Researcher: The target is an MSMEG_0570 family nitrogen starvation response protein from Actinomycetes: MPEMTMTVRWPDGREQECYSPSLVLHDYLAPGSYPVAEFERRSLQALEVASARVKEKFGFACTSAAATAAQIRHAAARYAPADAVTVVRLWPPLPGAAR

The starting design is a 94-residue minibinder: SREEAIRVMEEVIRIVKENLPEEYRGQIRYLKRILRLLKESDEAVEFFAKVLVEAREIRREVGGRRMSRDEMIRFVELLFILRIGYREWKARNQ

Computed backbone of the complex, before any changes:
């Protein structure tokens, strides 16, 4: 399992795979429905935390986290902030968690 | 030190094999590649030092007992951070 993946279904039914460099998405999101604005806010917060951990340990900016953040921001701009987006799946699950 | 870094990395690999769910076993391949780098390069030891220090701290806190869920989550996060470091190392040393 090279990266954490998040499967998202946008308000118009479009599905998208997002990749995260860390498991920190689990701290901010769970499978279920969110307003687009809230989903974007939580996703960007999680990716910023992941990027900060990388910078602390290695001293470089995590380009993978930045790329995913840009992907999400771009996709979210297509929809109204209050429209519903669904987090379909977060993989892998945290250790010891139900799937 | 290189010897200590190698020991810590060997322990990380063992924990992944023995204590983590199967969906994390795909991490072993790059961990073994990091282990090889540590054996060959003092620069690699310095590059991974902070992550390896944290891995050792988790292991010390756990001791001989089973890892708690929170400890396991912290440990798995380090695996993802190690992977990011390995990819950067390869990019710089290609």
């Amino acid at each position: 399992m090279p990266e954490m993946t998040m499967t998202v279904r946008w308000p118009d039914g479009r599905e998208q795979e997002c990749y995260s460099p860390s498991l920190v998405l689990h701290d901010y999101l769970a499978p279920g429905s969110y307003p687009v604005a809230e989903f974007e806010r939580r996703s960007l917060q999680a990716l910023e935390v992941a990027s900060a951990r990388v910078k602390e340990k290695f001293g470089f900016a995590c380009t993978s986290a930045a790329a995913t953040a840009a992907q999400i921001r771009h996709a979210a701009a297509r929809y109204a902030p209050a429209d519903a987006v669904t987090v379909v799946r977060l993989w892998p699950p945290l250790p010891g968690a139900a799937r | 030190s290189r010897e200590e870094a190698i020991r810590v990395m060997e322990e990380v690999i063992r924990i992944v094999k023995e204590n983590l769910p199967e969906e994390y076993r795909g991490q072993i391949r790059y961990l073994k590649r990091i282990l090889r780098l540590l054996k060959e390069s003092d620069e690699a030891v310095e590059f991974f030092a902070k992550v390896l220090v944290e891995a050792r701290e988790i292991r010390r806190e756990v001791g001989g007992r089973r890892m708690s869920r929170d400890e396991m989550i912290r440990f798995v996060e380090l695996l993802f951070i190690l992977r990011i470091g390995y990819r950067e190392w390869k990019a710089r040393n290609q």

Where do they meet?

Modeller: The binder's fourth helix lies across the target's N-terminus, its P21 to L23 stretch and its proline-rich tail. Binder helix 3 covers target K57 and F58, while helix 2 reaches the tail. All structures and outcomes here are computed predictions rather than measurements.

Researcher: With the starting design as the template, what does L78Y do?

Modeller: Binder L78, in helix 4, has no stable contact with the target. The mutant is inferior by the score. Tyrosine finds no lasting partner either, so the contacts leave the loss unexplained.

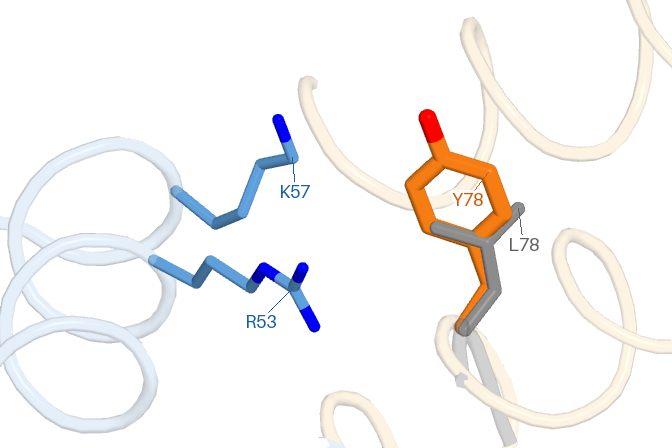
L78Y near target R53 and K57, with the old side chain gray, the new one orange and target residues blue. In every panel, a dashed line is a polar contact in that particular model; the text goes by what most predictions agree on, which may be fewer bonds.

Researcher: And E23V, in helix 2?

Modeller: The glutamate rests against target W91. Its replacement is predicted to be tolerated, with no real gain, so the template stays. Valine keeps that contact, which suggests the charge is dispensable.

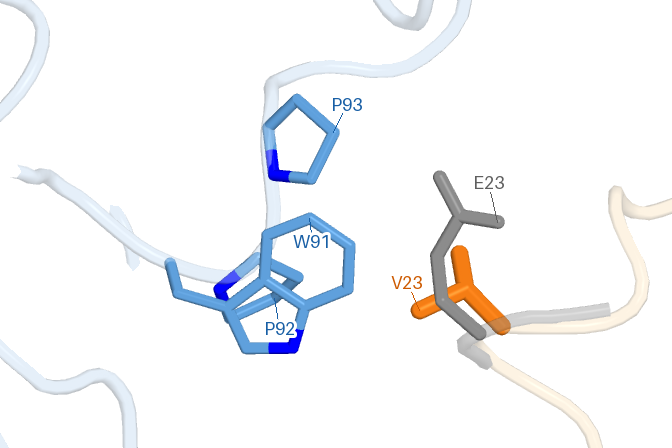
E23V beside target W91, P92 and P93.

Researcher: What about G26L, in the same helix?

Modeller: Binder G26 makes no consistent contact. The mutant is level by the score and is not kept. Leucine also fails to engage the target, although binder Y30 now meets target P2.

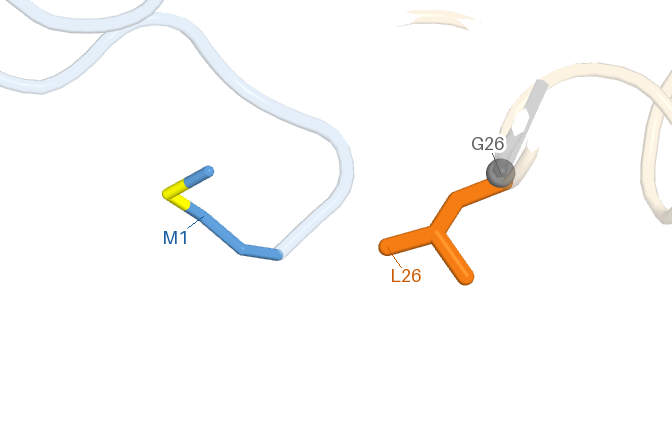
G26L with target M1.

Researcher: How does E23F+E77W+L78D fare?

Modeller: Binder E23 touches target W91, L78 has no partner, and E77 hydrogen-bonds to target S22 and the L23 backbone. The combination is predicted to be severely damaging. Phenylalanine meets target W91 and P92, tryptophan meets S22, V24, V49 and R53, and aspartate forms a salt bridge with R53. Losing the hydrogen bonds of binder E77 may outweigh these additions, but that change is not isolated.

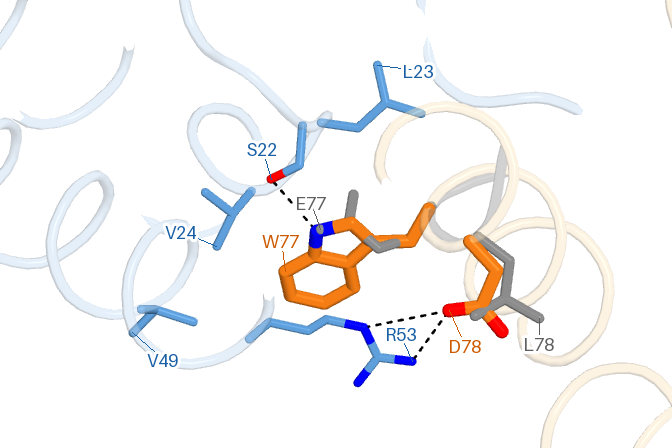
E77W+L78D among target S22, L23, V24, V49 and R53.

Researcher: And F48W+I81R+R92Q?

Modeller: Binder F48, in helix 3, lies against target F58. In helix 4, I81 contacts target K57 and F58, and R92 grazes target F60. This mutant is far inferior by the score, and no reliable binding arrangement emerges. One plausible cause is arginine bringing a positive charge into a nonpolar patch beside a lysine.

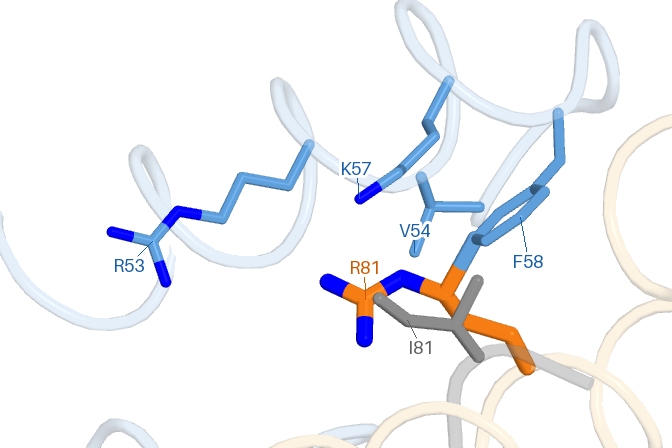
I81R with target R53, V54, K57 and F58.

Researcher: What happens with E23A+Q27V+V51E?

Modeller: Binder E23 touches target W91, Q27 in helix 2 has no regular partner, and V51 in helix 3 sits against target K57 and F58. The set is predicted to be very damaging, and the binder cannot be placed with confidence. Since position 23 accepts valine, suspicion falls more on a carboxylate replacing the nonpolar V51, though the effects cannot be separated.

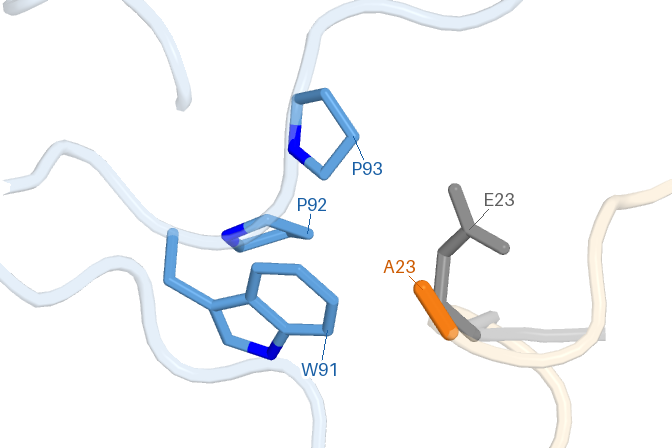
E23A with target W91, P92 and P93.

Researcher: And Q27H alone?

Modeller: That glutamine makes no sustained target contact. The mutation is predicted to be advantageous, and this mutant becomes the template. Histidine has no steady partner either. Binder I84 gains target E3, while Y24 loses target P92 and F80 loses target M4 and P21. These shifts do not readily explain the gain.

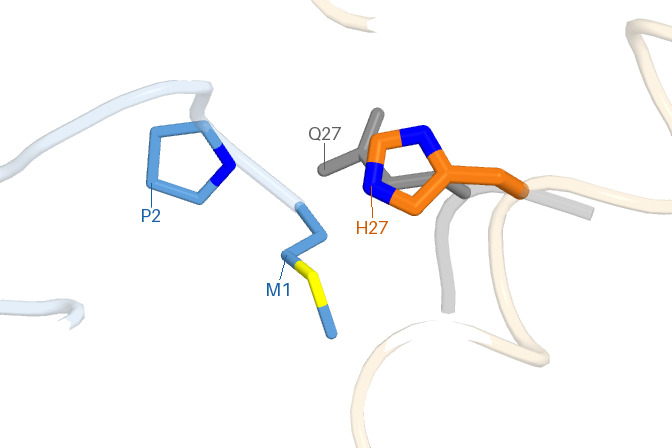
Q27H near target M1 and P2.

Researcher: What does Y24H+E54Y+I73M do to that template?

Modeller: Binder Y24, in helix 2, skims target P93 and P95. E54, in helix 3, forms a salt bridge with target K57, and I73, in helix 4, leans on target L94 and P95. By the score, the result is far inferior. Histidine contacts target L23, P92 and P95 and hydrogen-bonds to the P93 backbone. However, tyrosine merely rests on target K57, and methionine keeps only L94. The lost charge pair is a likely contributor.

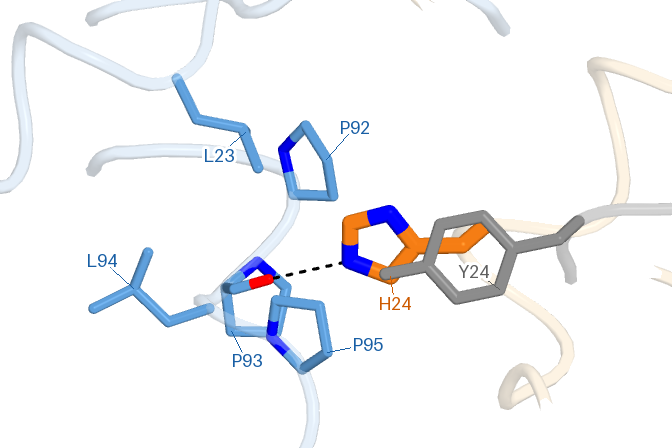
Y24H beside target L23 and P92 through P95.

Researcher: How about I73R+F80V?

Modeller: Binder I73 contacts target L94 and P95, while F80, midway along helix 4, spans target E3, S22, L23 and P92. The pair is predicted to be strongly damaging. Arginine pairs with target D27 and retains L94, but valine reaches only target E3 and P21. A small side chain probably cannot bridge these separate segments as the ring does.

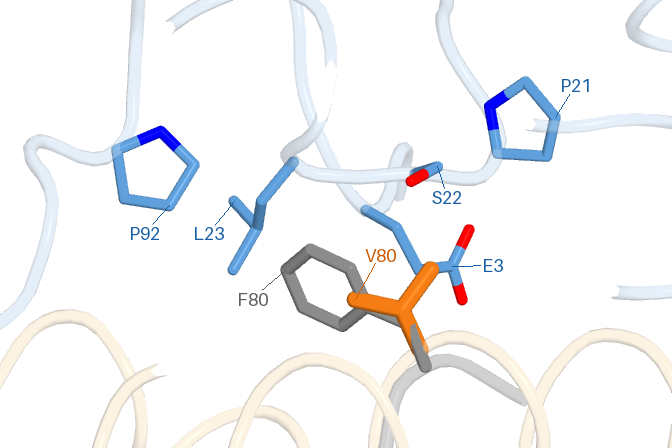
F80V among target E3, P21, S22, L23 and P92.

Researcher: And G85I, further along helix 4?

Modeller: The glycine just brushes target F58. This single mutation leaves the design far inferior by the score. Isoleucine reaches target F58 and F60, but binder F47 and F48 lose target F58, and binder K50 loses its packing against target K57. The added bulk appears to displace helix 3 from its patch.

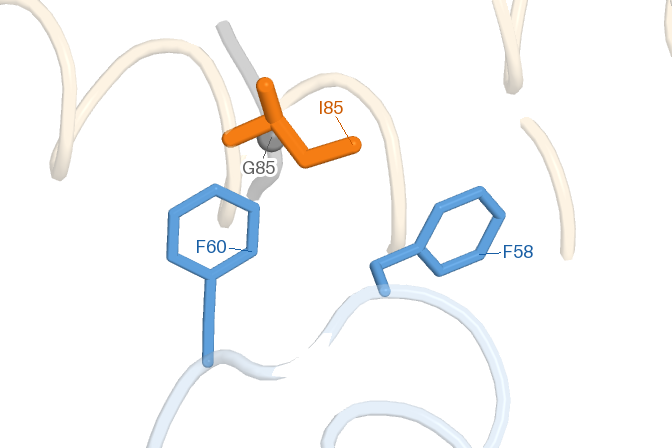
G85I next to target F58 and F60.

Researcher: What of R69H+I73L+I84L?

Modeller: All lie in helix 4. Binder R69 lightly touches target P95 to A97, I73 contacts target L94 and P95, and I84 nestles among target E3, P21, V54 and F60. Together the mutations are predicted to be highly damaging. Histidine grazes target P95, binder L73 keeps only target L94, and L84 only target P21. Leucine has the same size as isoleucine but branches differently, so shape may matter here, although no single mutation can be blamed.

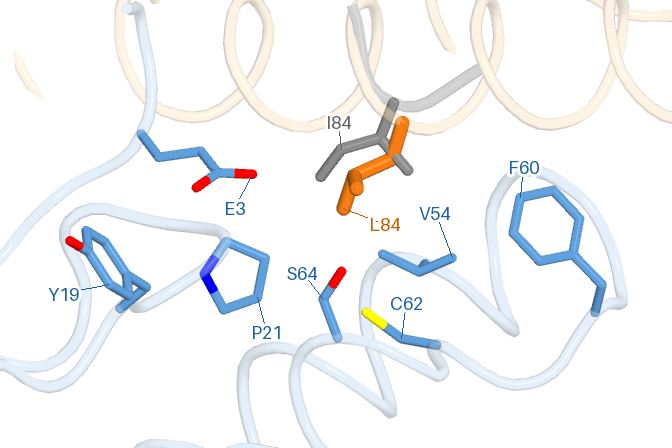
I84L with target residues including E3, P21, V54 and F60.

Researcher: What does R83S change?

Modeller: Binder R83, in helix 4, hydrogen-bonds to the backbone of target M1 and P2, lies against M1 and forms a salt bridge with E3. The mutant is inferior by the score. Serine only touches target P2, and presumably lacks the reach and charge to hold the N-terminus.

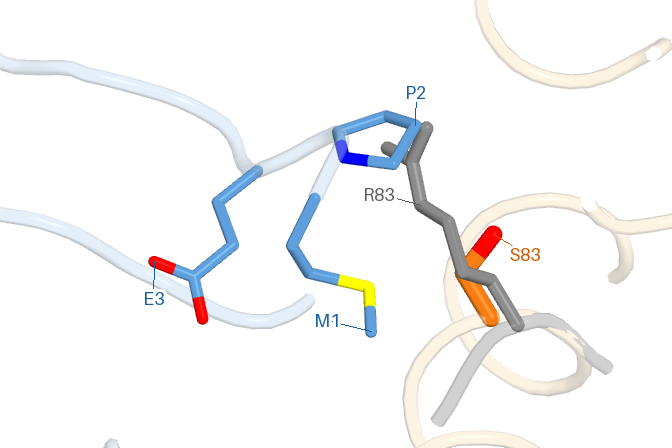
R83S beside target M1, P2 and E3.

Researcher: And F48M+I73Y+I81K?

Modeller: Binder F48 contacts target F58, I73 contacts target L94 and P95, and I81 contacts target K57 and F58. This set is predicted to be severely damaging and yields no dependable pose. As in the I81R mutant, position 81 turns positive near target K57, which may be unfavorable. Both mutants also replace binder F48, so either position could be responsible.

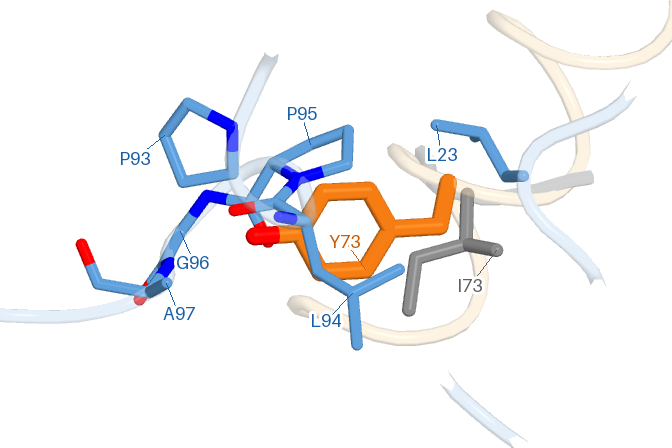
I73Y laid onto the template's pose, with target L23 and P93 through A97.

Researcher: How does G26E+I81L+E88H compare?

Modeller: Binder G26 has no steady partner, I81 sits against target K57 and F58, and E88, late in helix 4, rests on target F60. The mutant is superior by the score, and all three mutations enter the template. Leucine keeps both contacts and adds target V54, histidine stays on F60, and glutamate makes no stable contact. Elsewhere, binder F47 gains target F60, K50 hydrogen-bonds to the target E56 backbone, and E77 settles against target L23. A closer nonpolar fit may be the reason, but the credit belongs to the set.

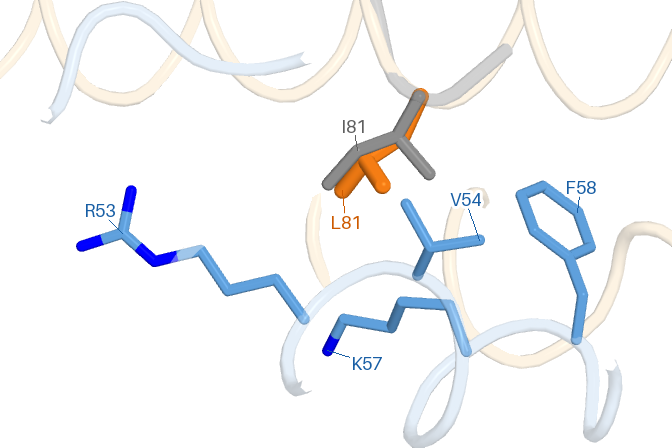
I81L among target R53, V54, K57 and F58.

Researcher: And P21G+I73R?

Modeller: The binder's own P21 is a loop residue without lasting target contact, and I73 still lies on target L94 and P95. The pair is predicted to be advantageous and is carried into the template. Glycine has no partner, while arginine preserves both contacts and adds a salt bridge to target D27. Its long stem and charged tip seem to suit this spot, though the glycine may contribute. This also points toward F80V as the problem in I73R+F80V, albeit on a different template.

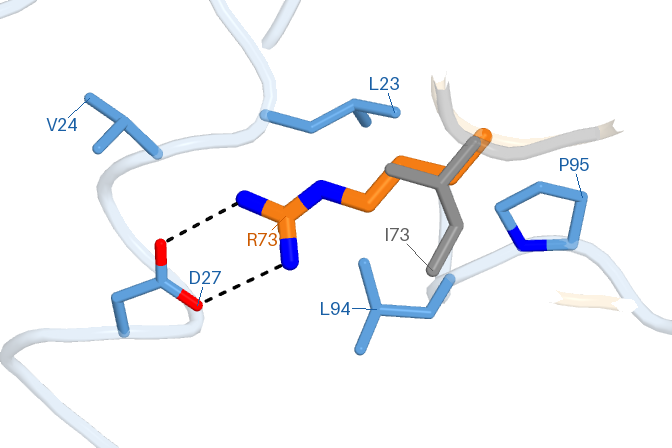
I73R with target L23, V24, D27, L94 and P95.

Researcher: What about R66H+R69G+R83Y?

Modeller: Binder R66, in a loop, touches target R99, and R69 touches target G96. Binder R83 bonds to the target P2 backbone and pairs with E3. By the score this mutant is inferior, so the template stands. Histidine loses its contact, glycine only grazes target P95, and tyrosine lies against P2 and E3 without the polar bonds. As with R83S, losing those bonds is a likely cost.

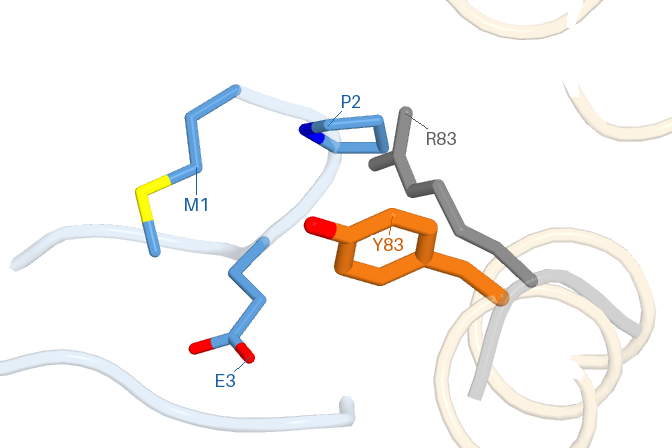
R83Y beside target M1, P2 and E3.

Researcher: Which design is best overall?

Modeller: The one carrying P21G+G26E+Q27H+I73R+I81L+E88H. It is far superior to the start by the score, and its interface is predicted with confidence: SREEAIRVMEEVIRIVKENLGEEYREHIRYLKRILRLLKESDEAVEFFAKVLVEAREIRREVGGRRMSRDEMRRFVELLFLLRIGYRHWKARNQ

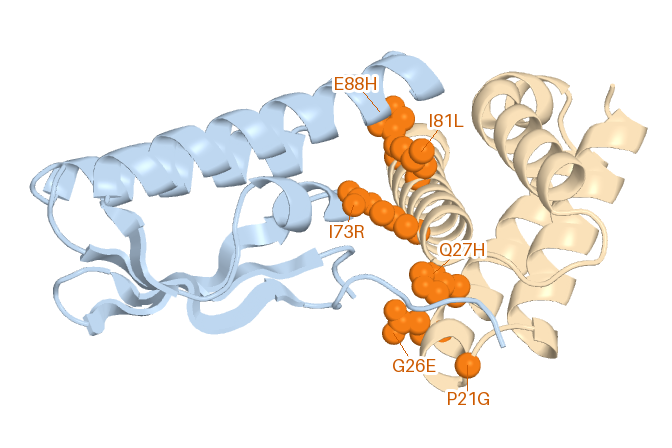
The final complex, with the target pale blue, the binder pale orange and side chains that differ from the start as orange spheres.

Researcher: So what does this target want from a binder?

Modeller: The predictions favor a closely fitted nonpolar core. Binder F47, F48, V51 and L81 surround target F58, isoleucine at 84 meets target P21, V54 and F60, and a large ring at 80 spans target E3, L23 and P92.

Around that core they favor matched polar groups: arginine at 83 for target E3 and the nearby backbone, arginine at 73 for target D27, glutamate at 54 for target K57, and glutamate at 77 for target S22 and the L23 backbone. Binder R87 also pairs with target E3, but is never varied.

They disfavor isoleucine's bulk at binder position 85, serine at 83 and tyrosine at 78. Less certainly, because the evidence comes from combined mutations, they argue against charge at 51 or 81, a smaller residue at 80 and altered branching at 84. New contacts appear to be worth little when they cost the ones already holding the interface together.